User: The target is a bacterial SiaC family regulatory phosphoprotein domain-containing protein: MKKLHIEPYLQTPEVNFDAETGQLLISGKVYPADAIEFFSPLIEWSKEYITNPADKTELICEIEYLNSASQKQLVELLLVFKSLYDEKKSFVVRWKYEEGDDDILSVGELVEHELEIPFEYEEVTF

The starting binder is a nanobody: EVQLVESGGGLVQAGGSLRLFCAASGFTSSGGPPAWLRQAPGKRREWVADILLIGVAKYADSVKDRFTISRDNAKNTVSLQMNSLKPEDTAIYFCARKKIYKPGEVIPGGEGSWYWGQGTQVTVSS

A model of the two together, with the target as the first chain:
């Protein structure tokens, strides 16, 4: 399965999804003009990935900013990975946010509650 | 160091009420959402309730509508009001809070990713 790579830009994050390692990265500012269009390839890639996943899957969300439209799409993406967790396969979300950014922390907590999948939280400096 | 101390446990008749308290100290940041878990004799520890920074609470189905989690930020305490108690609610009740990690820290996962109190016994007689 080919890696999915998207270069970061002013309003869109870096994306680096590697099926061989199970290391899936979304990093940066996440407010694309069309959130559905931006997330569509991530969701399609992920639907194929979960049919033959790596032994351990980590979705690393290093979030500087996330608007409401992108939050909705991130939930749709995470719903794809919830099937791995429900099938007892190794899956965790690593939610990385800037120290003191209670808004981004709260988004992670709300999504974790809604989906009932495991999150680990890490404070970082951007 | 973070310390969590539970209180308010005891013996109560079925149909009765108890209020548990968790006092937290040593926090240097907001930390993860406080939670209550319980462990009945011979059983695995189970999640009971948690409450997000923004005040949103979630409950296990077995205690929904009978238990209420709340937080008092001024006193740095979390409480669990338990009404309509049943013998099945007999357990050691633990206050817990998910750790928030710094870059380079090893994330153990599972119960190692939480701060735990020592627990308080709740016994519900028929």
């Amino acid at each position: 399965m080919k890696k999915l790579h998207i270069e970061p830009y002013l309003q869109t994050p870096e994306v680096n999804f590697d099926a061989e390692t199970g290391q899936l990265l979304i990093s940066g500012k996440v407010y694309p003009a069309d959130a559905i269009e931006f997330f569509s390839p991530l969701i399609e890639w992920s639907k194929e990935y979960i049919t033959n996943p790596a032994d351990k899957t980590e979705l690393i969300c290093e979030i500087e900013y996330l608007n409401s439209a992108s939050q909705k799409q991130l939930v749709e993406l995470l719903l794809v990975f919830k099937s791995l967790y429900d099938e007892k396969k190794s899956f965790v979300v690593r939610w990385k946010y800037e120290e003191g950014d209670d808004d981004i922390l709260s988004v992670g907590e709300l999504v974790e509650h809604e989906l009932e999948i495991p999150f680990e939280y890490e404070e970082v400096t951007f | 160091e973070v310390q969590l101390v539970e209180s308010g446990g005891g013996l109560v008749q079925a149909g009765g009420s108890l209020r548990l308290f968790c006092a937290a100290s040593g926090f240097t940041s907001s930390g993860g959402p406080p939670a209550w878990l319980r462990q009945a004799p011979g059983k695995r520890r189970e999640w009971v309730a948690d409450i997000l920074l923004i005040g949103v609470a979630k409950y296990a189905d077995s205690v929904k509508d009978r238990f209420t989690i709340s937080r008092d930020n001024a006193k740095n305490t979390v409480s669990l009001q338990m009404n309509s108690l049943k013998p099945e609610d007999t357990a050691i009740y633990f206050c817990a809070r998910k750790k928030i990690y710094k870059p380079g820290e090893v994330i153990p996962g599972g119960e190692g990713s939480w701060y735990w109190g020592q627990g308080t016994q709740v016994t519900v007689s028929s």

How does it sit on the target?

Expert: Every structure and binding effect here comes from computational prediction, not laboratory testing. Numbering is sequential along each chain, without an antibody scheme.

The binder's CDR1 and CDR2 loops face a helical, largely acidic surface, where its Leu52 rests against target Glu109, Leu110 and His113. CDR3 follows a target strand, with binder Tyr101 forming backbone hydrogen bonds to target Tyr121 and Glu123. Binder Lys58, Lys98 and Lys102 form salt bridges with target Glu116, Glu112 and Glu123, respectively.

User: What would you anticipate from Leu52→Arg in the binder?

Expert: A large decline in predicted binding. Leucine fits against target Glu109, Leu110 and His113, whereas the arginine design has no reliable placement. A long, charged side chain probably suits this spot poorly, despite the nearby acids.

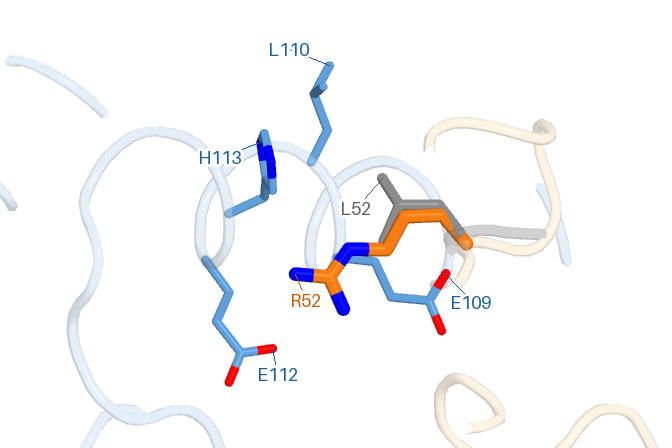
Leu52→Arg, with the old side chain gray, the new one orange, and target Glu109, Leu110, Glu112 and His113 blue. These views use one predicted model apiece and draw its polar contacts as dashes; some don't hold up in repeat predictions, and the text doesn't count them.

User: Is the Lys99→Glu design worse at binding than the parent sequence, meaning the best so far?

Expert: Yes, it is predicted to be far worse. This CDR3 lysine only grazes target Tyr121, so direct contacts explain little, and the new pose is uncertain. Reversing a charge near an acidic surface may cause repulsion.

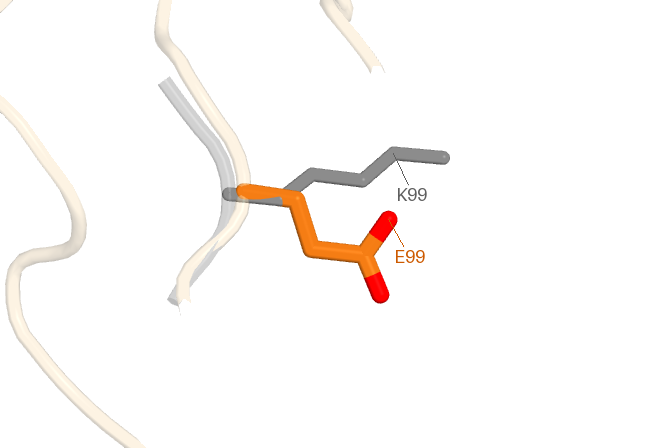
Lys99→Glu, with no target residue near enough to draw.

User: How does Pro103→Leu affect recognition of the target?

Expert: Predicted recognition suffers. The CDR3 proline lies against target Val124, and with leucine no dependable pose emerges. Both are nonpolar, so the ring's restraint on the loop may be what matters.

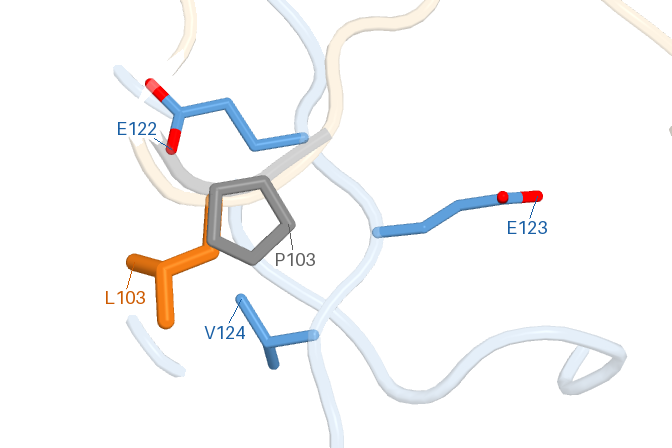
Pro103→Leu beside target Glu122, Glu123 and Val124.

User: Would Gly31→Gln with Ile107→Asp tighten or loosen the grip?

Expert: Loosen it greatly, by prediction. In the parent sequence, CDR1 Gly31 brushes target Leu105 and Glu109, while CDR3 Ile107 leans on target Glu120. Aspartate could repel that glutamate, but the new pose is unresolved and neither mutation is tested alone.

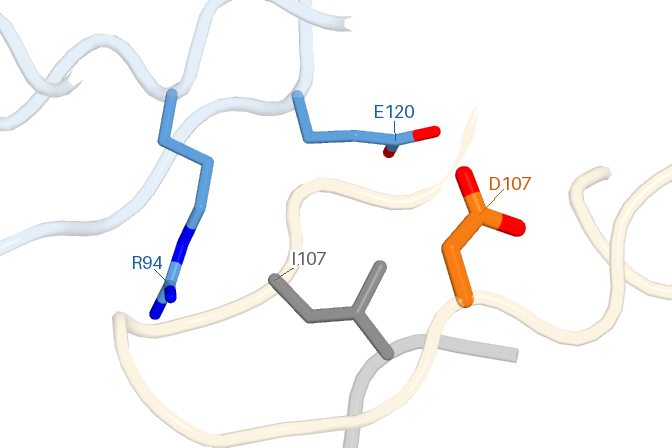
Ile107→Asp laid onto the parent's pose, near target Arg94 and Glu120.

User: Does Leu52→Asn make the binder stick better?

Expert: No, computed binding is much worse. The design cannot be placed with confidence. Asparagine is near leucine in size but polar, which suggests that the patch at target Glu109, Leu110 and His113 prefers a hydrophobic partner.

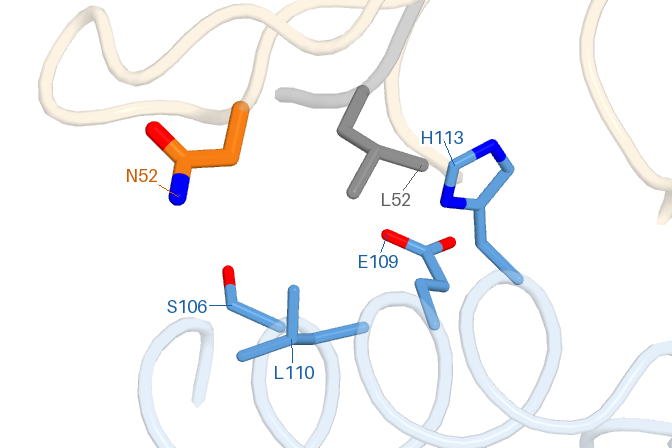
Leu52→Asn among target Ser106, Glu109, Leu110 and His113.

User: Do Asp50→Met and Leu52→His make this binder stickier?

Expert: No, it is expected to be far less sticky. Methionine cannot reproduce the hydrogen bond from CDR2 Asp50 to target His113, and histidine puts a polar ring where leucine packs. Either could hurt, and there is no trustworthy pose to inspect. The starting design remains the parent sequence.

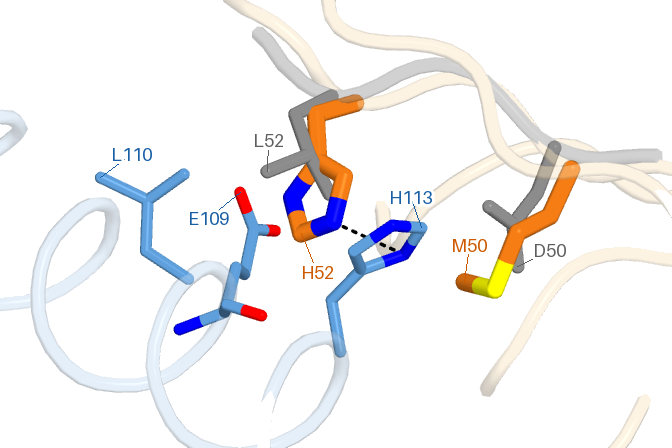
Asp50→Met and Leu52→His facing target Glu109, Leu110 and His113.

User: What outcome would you expect from Pro108→Glu?

Expert: An improvement in predicted binding, so this becomes the parent sequence. Neither residue at this CDR3 position steadily touches the target. Elsewhere, binder Ile100 trades its contact with target Tyr121 for one with Tyr97. Removing proline may let the loop settle differently, though the contacts offer no clear explanation.

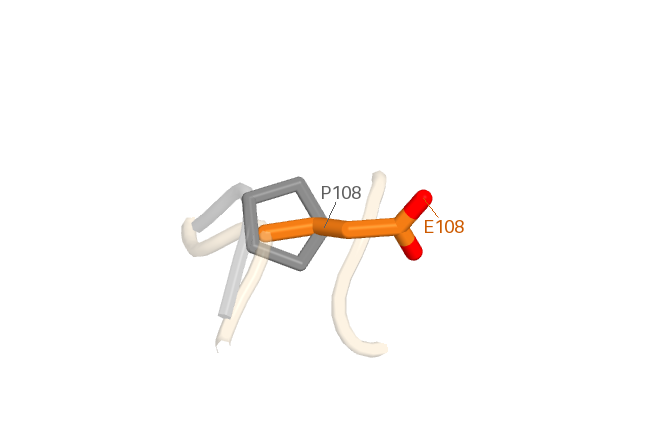
Pro108→Glu, with no target residue close enough to show.

User: Is the design with Ile54→Thr and Ser113→Asp worse than the parent sequence?

Expert: Yes, its modelled binding is worse. CDR3 Ser113 hydrogen-bonds to target Glu120, whereas aspartate sets a negative charge beside it. In CDR2, Thr54 still skims target Ser106 but loses isoleucine's faint contact with Leu110. Binder Ile100 regains target Tyr121 without rescuing the design. Repulsion is a plausible cause, but the two mutations are not separated.

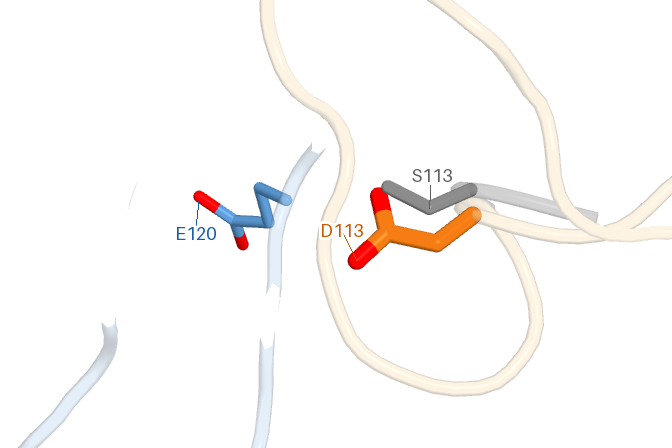
Ser113→Asp next to target Glu120.

User: What do Pro34→Ser and Ser113→Asn do to recognition?

Expert: Predicted recognition improves, and both join Glu108 in the parent sequence. Binder Asn113 keeps the hydrogen bond to target Glu120 and adds packing against it, as a neutral amide can without repulsion. CDR1 position 34 has no lasting target contact before or after, while binder Ile100 recovers target Tyr121. Either mutation could be responsible.

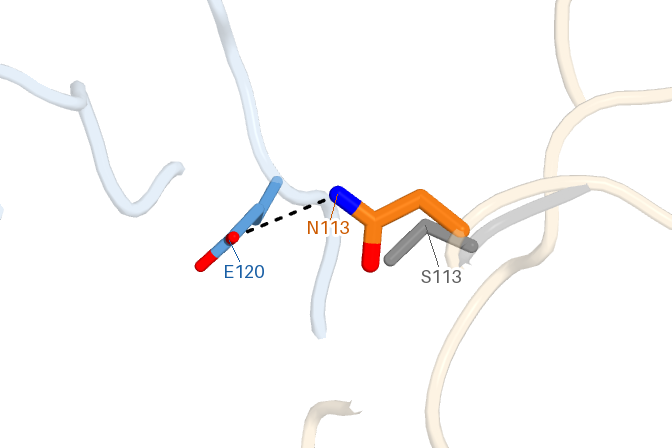
Ser113→Asn next to target Glu120.

User: Would Leu52→Asn with Ile100→Arg tighten or loosen the hold?

Expert: Loosen it sharply, according to the prediction. CDR3 Ile100 nestles against target Tyr97, Tyr121 and Glu123, and Leu52 against the helix. With both replaced, no convincing pose appears. Leu52→Asn already does badly alone, so this says little about arginine.

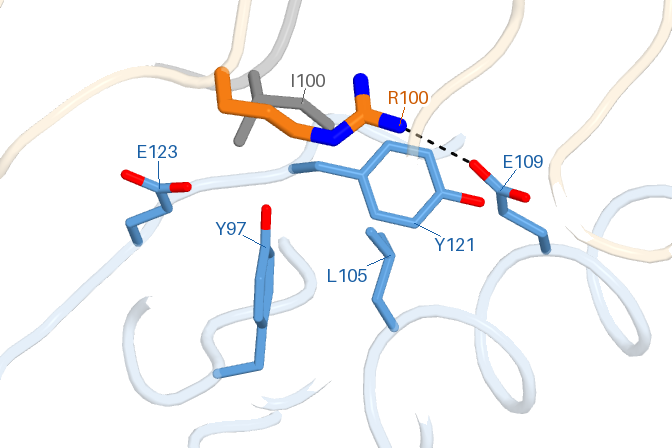
Ile100→Arg among target Tyr97, Leu105, Glu109, Tyr121 and Glu123.

User: Does the binder stick better with Gly31→Asn and Pro33→Ile?

Expert: Yes, computed binding improves, and both CDR1 mutations carry forward. Where glycine hardly reaches the target, Asn31 hydrogen-bonds to target Asp102 and rests on Leu105. Binder Ile33 contacts target Glu109, as proline does. The added contacts make position 31 a tempting explanation, but its contribution is not isolated.

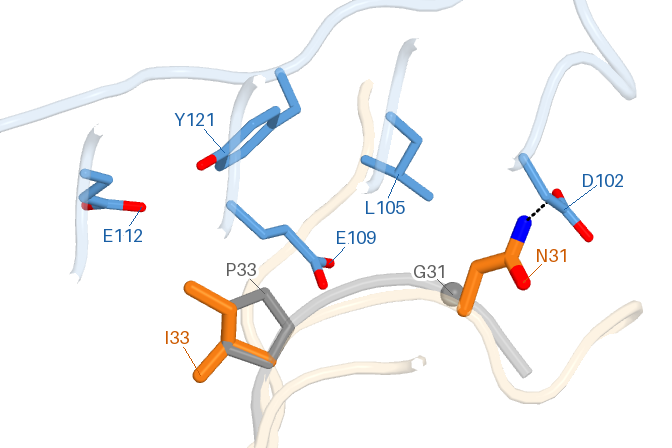
Gly31→Asn and Pro33→Ile with target Asp102, Leu105, Glu109, Glu112 and Tyr121.

User: Does Tyr101→Ile make it stickier?

Expert: No, it is predicted to be less sticky. Isoleucine retains the backbone hydrogen bonds to target Tyr121 and Glu123 and the packing against Glu122. However, binder Ile100 loses target Tyr97, and binder Ile107 loses target Glu120 and Glu122. The aromatic ring may help hold the surrounding CDR3 loop in shape.

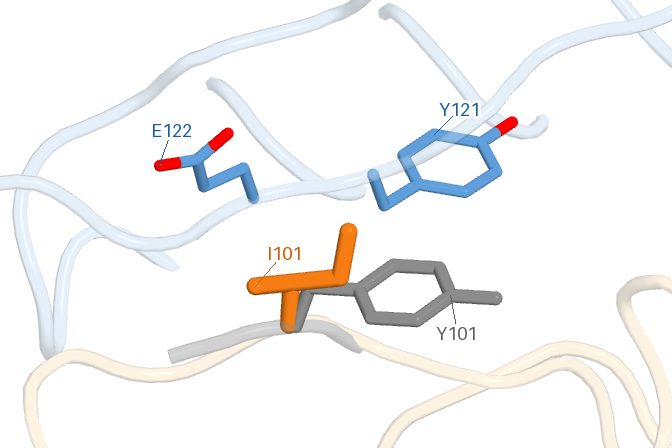
Tyr101→Ile alongside target Tyr121 and Glu122.

User: What would you anticipate for Lys98→Met?

Expert: A steep decline in predicted binding. This CDR3 lysine forms a salt bridge with target Glu112, hydrogen-bonds to the backbone of target Phe119 and lies against target Tyr121. The methionine design has no reliable pose. Methionine offers similar bulk but neither polar interaction, which points to the charged tip as important.

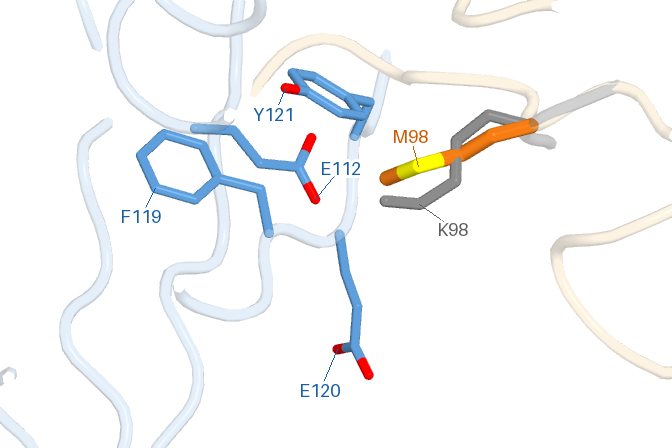
Lys98→Met laid onto the parent's pose, with target Glu112, Phe119, Glu120 and Tyr121.

User: Is the Asn31→Arg design worse at binding than the parent sequence?

Expert: No, it is predicted to be better, and becomes the parent sequence. Arginine keeps the contact with target Leu105 and replaces the hydrogen bond to target Asp102 with a salt bridge and packing. Its positive tip and long stem appear well matched to an acid beside a hydrophobic residue.

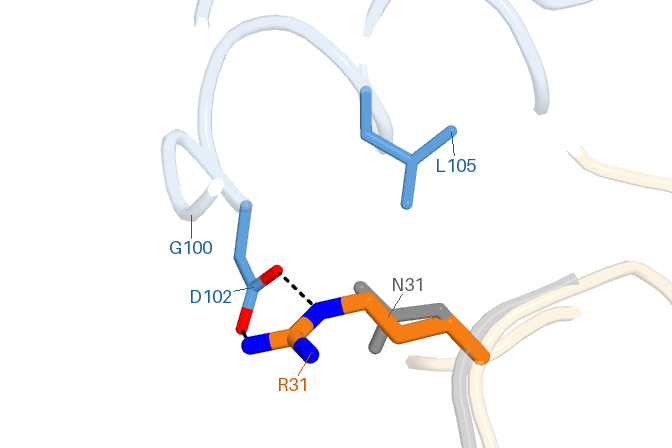
Asn31→Arg near target Gly100, Asp102 and Leu105.

User: How does recognition respond to Lys98→Phe?

Expert: It suffers badly in the prediction. A ring might in principle pack against target Tyr121, but it cannot replace lysine's bonds to target Glu112 and Phe119, and the binder's placement becomes uncertain. As with methionine, nonpolar bulk seems insufficient.

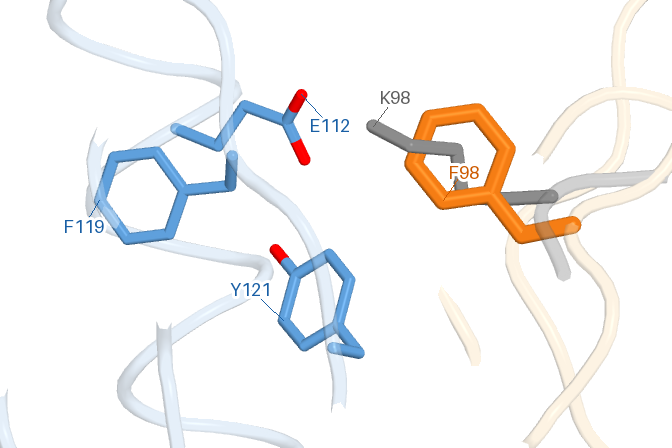
Lys98→Phe laid onto the parent's pose, with target Glu112, Phe119 and Tyr121.

User: Would Ile100→Met tighten or loosen the grip?

Expert: The modelled grip loosens greatly. In the parent sequence, Ile100 touches target Tyr97, Leu105, Tyr121 and Glu123. Methionine keeps only Leu105 and Tyr121, and binder Arg31 also loses its packing against target Asp102. Since methionine is hydrophobic too, isoleucine's branched shape probably matters.

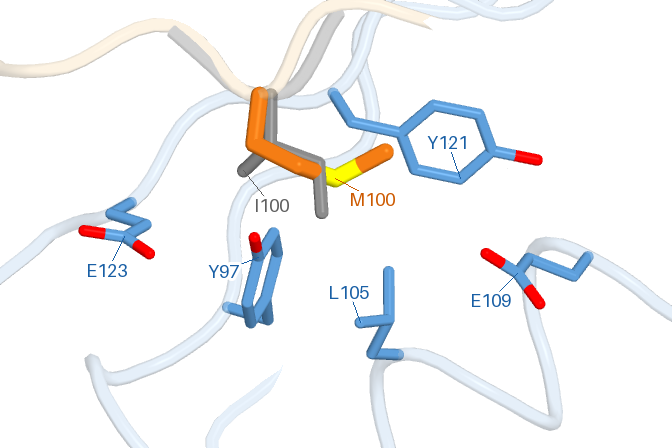
Ile100→Met among target Tyr97, Leu105, Glu109, Tyr121 and Glu123.

User: Does Ile100→Lys make the binder stick better?

Expert: No, expected binding is far worse. Lysine retains only target Leu105, giving up both tyrosines and Glu123, with which it forms no salt bridge. A flexible, charged chain seems a poor substitute for compact hydrophobic packing.

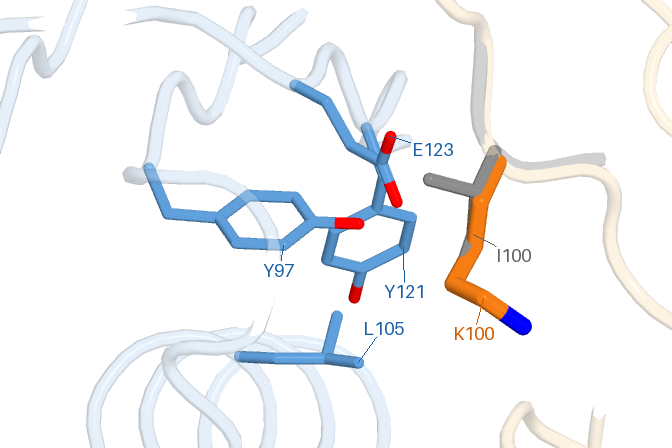
Ile100→Lys among target Tyr97, Leu105, Tyr121 and Glu123.

User: Which design is best overall?

Expert: The one carrying Gly31→Arg, Pro33→Ile, Pro34→Ser, Pro108→Glu and Ser113→Asn. It is predicted to bind far better than the start, with a confidently modelled interface.

Its sequence is: EVQLVESGGGLVQAGGSLRLFCAASGFTSSRGISAWLRQAPGKRREWVADILLIGVAKYADSVKDRFTISRDNAKNTVSLQMNSLKPEDTAIYFCARKKIYKPGEVIEGGEGNWYWGQGTQVTVSS

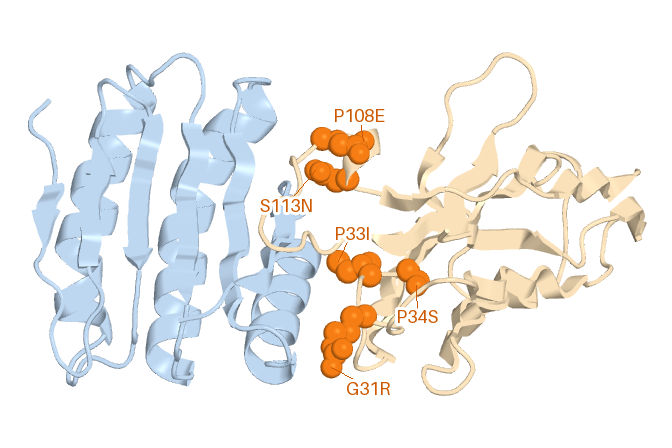
The whole final complex, with the target pale blue, the binder pale orange and side chains that differ from the start as orange spheres.

User: What does this target want from a binder?

Expert: The predictions favor positive charges placed where they can pair with target acids: binder Arg31 with Asp102, and binder Lys98 with Glu112. The salt bridges from binder Lys58 and Lys102 fit that picture, though neither position is varied.

They also favor closely fitting hydrophobic side chains, with binder Leu52 on the helix and Ile100 against target Tyr97, Leu105 and Tyr121. Along the strand, binder Tyr101 supplies backbone pairing and is preferred to isoleucine. Beside target Glu120, the favored design has neutral Ile107 and Asn113, although the evidence for both comes from paired mutations.

The predictions argue against polar or charged replacements at binder position 52, long flexible chains at 100, nonpolar residues at 98, glutamate at 99, leucine at 103 and probably acids facing target Glu120. Even on this acidic surface, positive charge is disfavored where it displaces the packing of binder Leu52 or Ile100.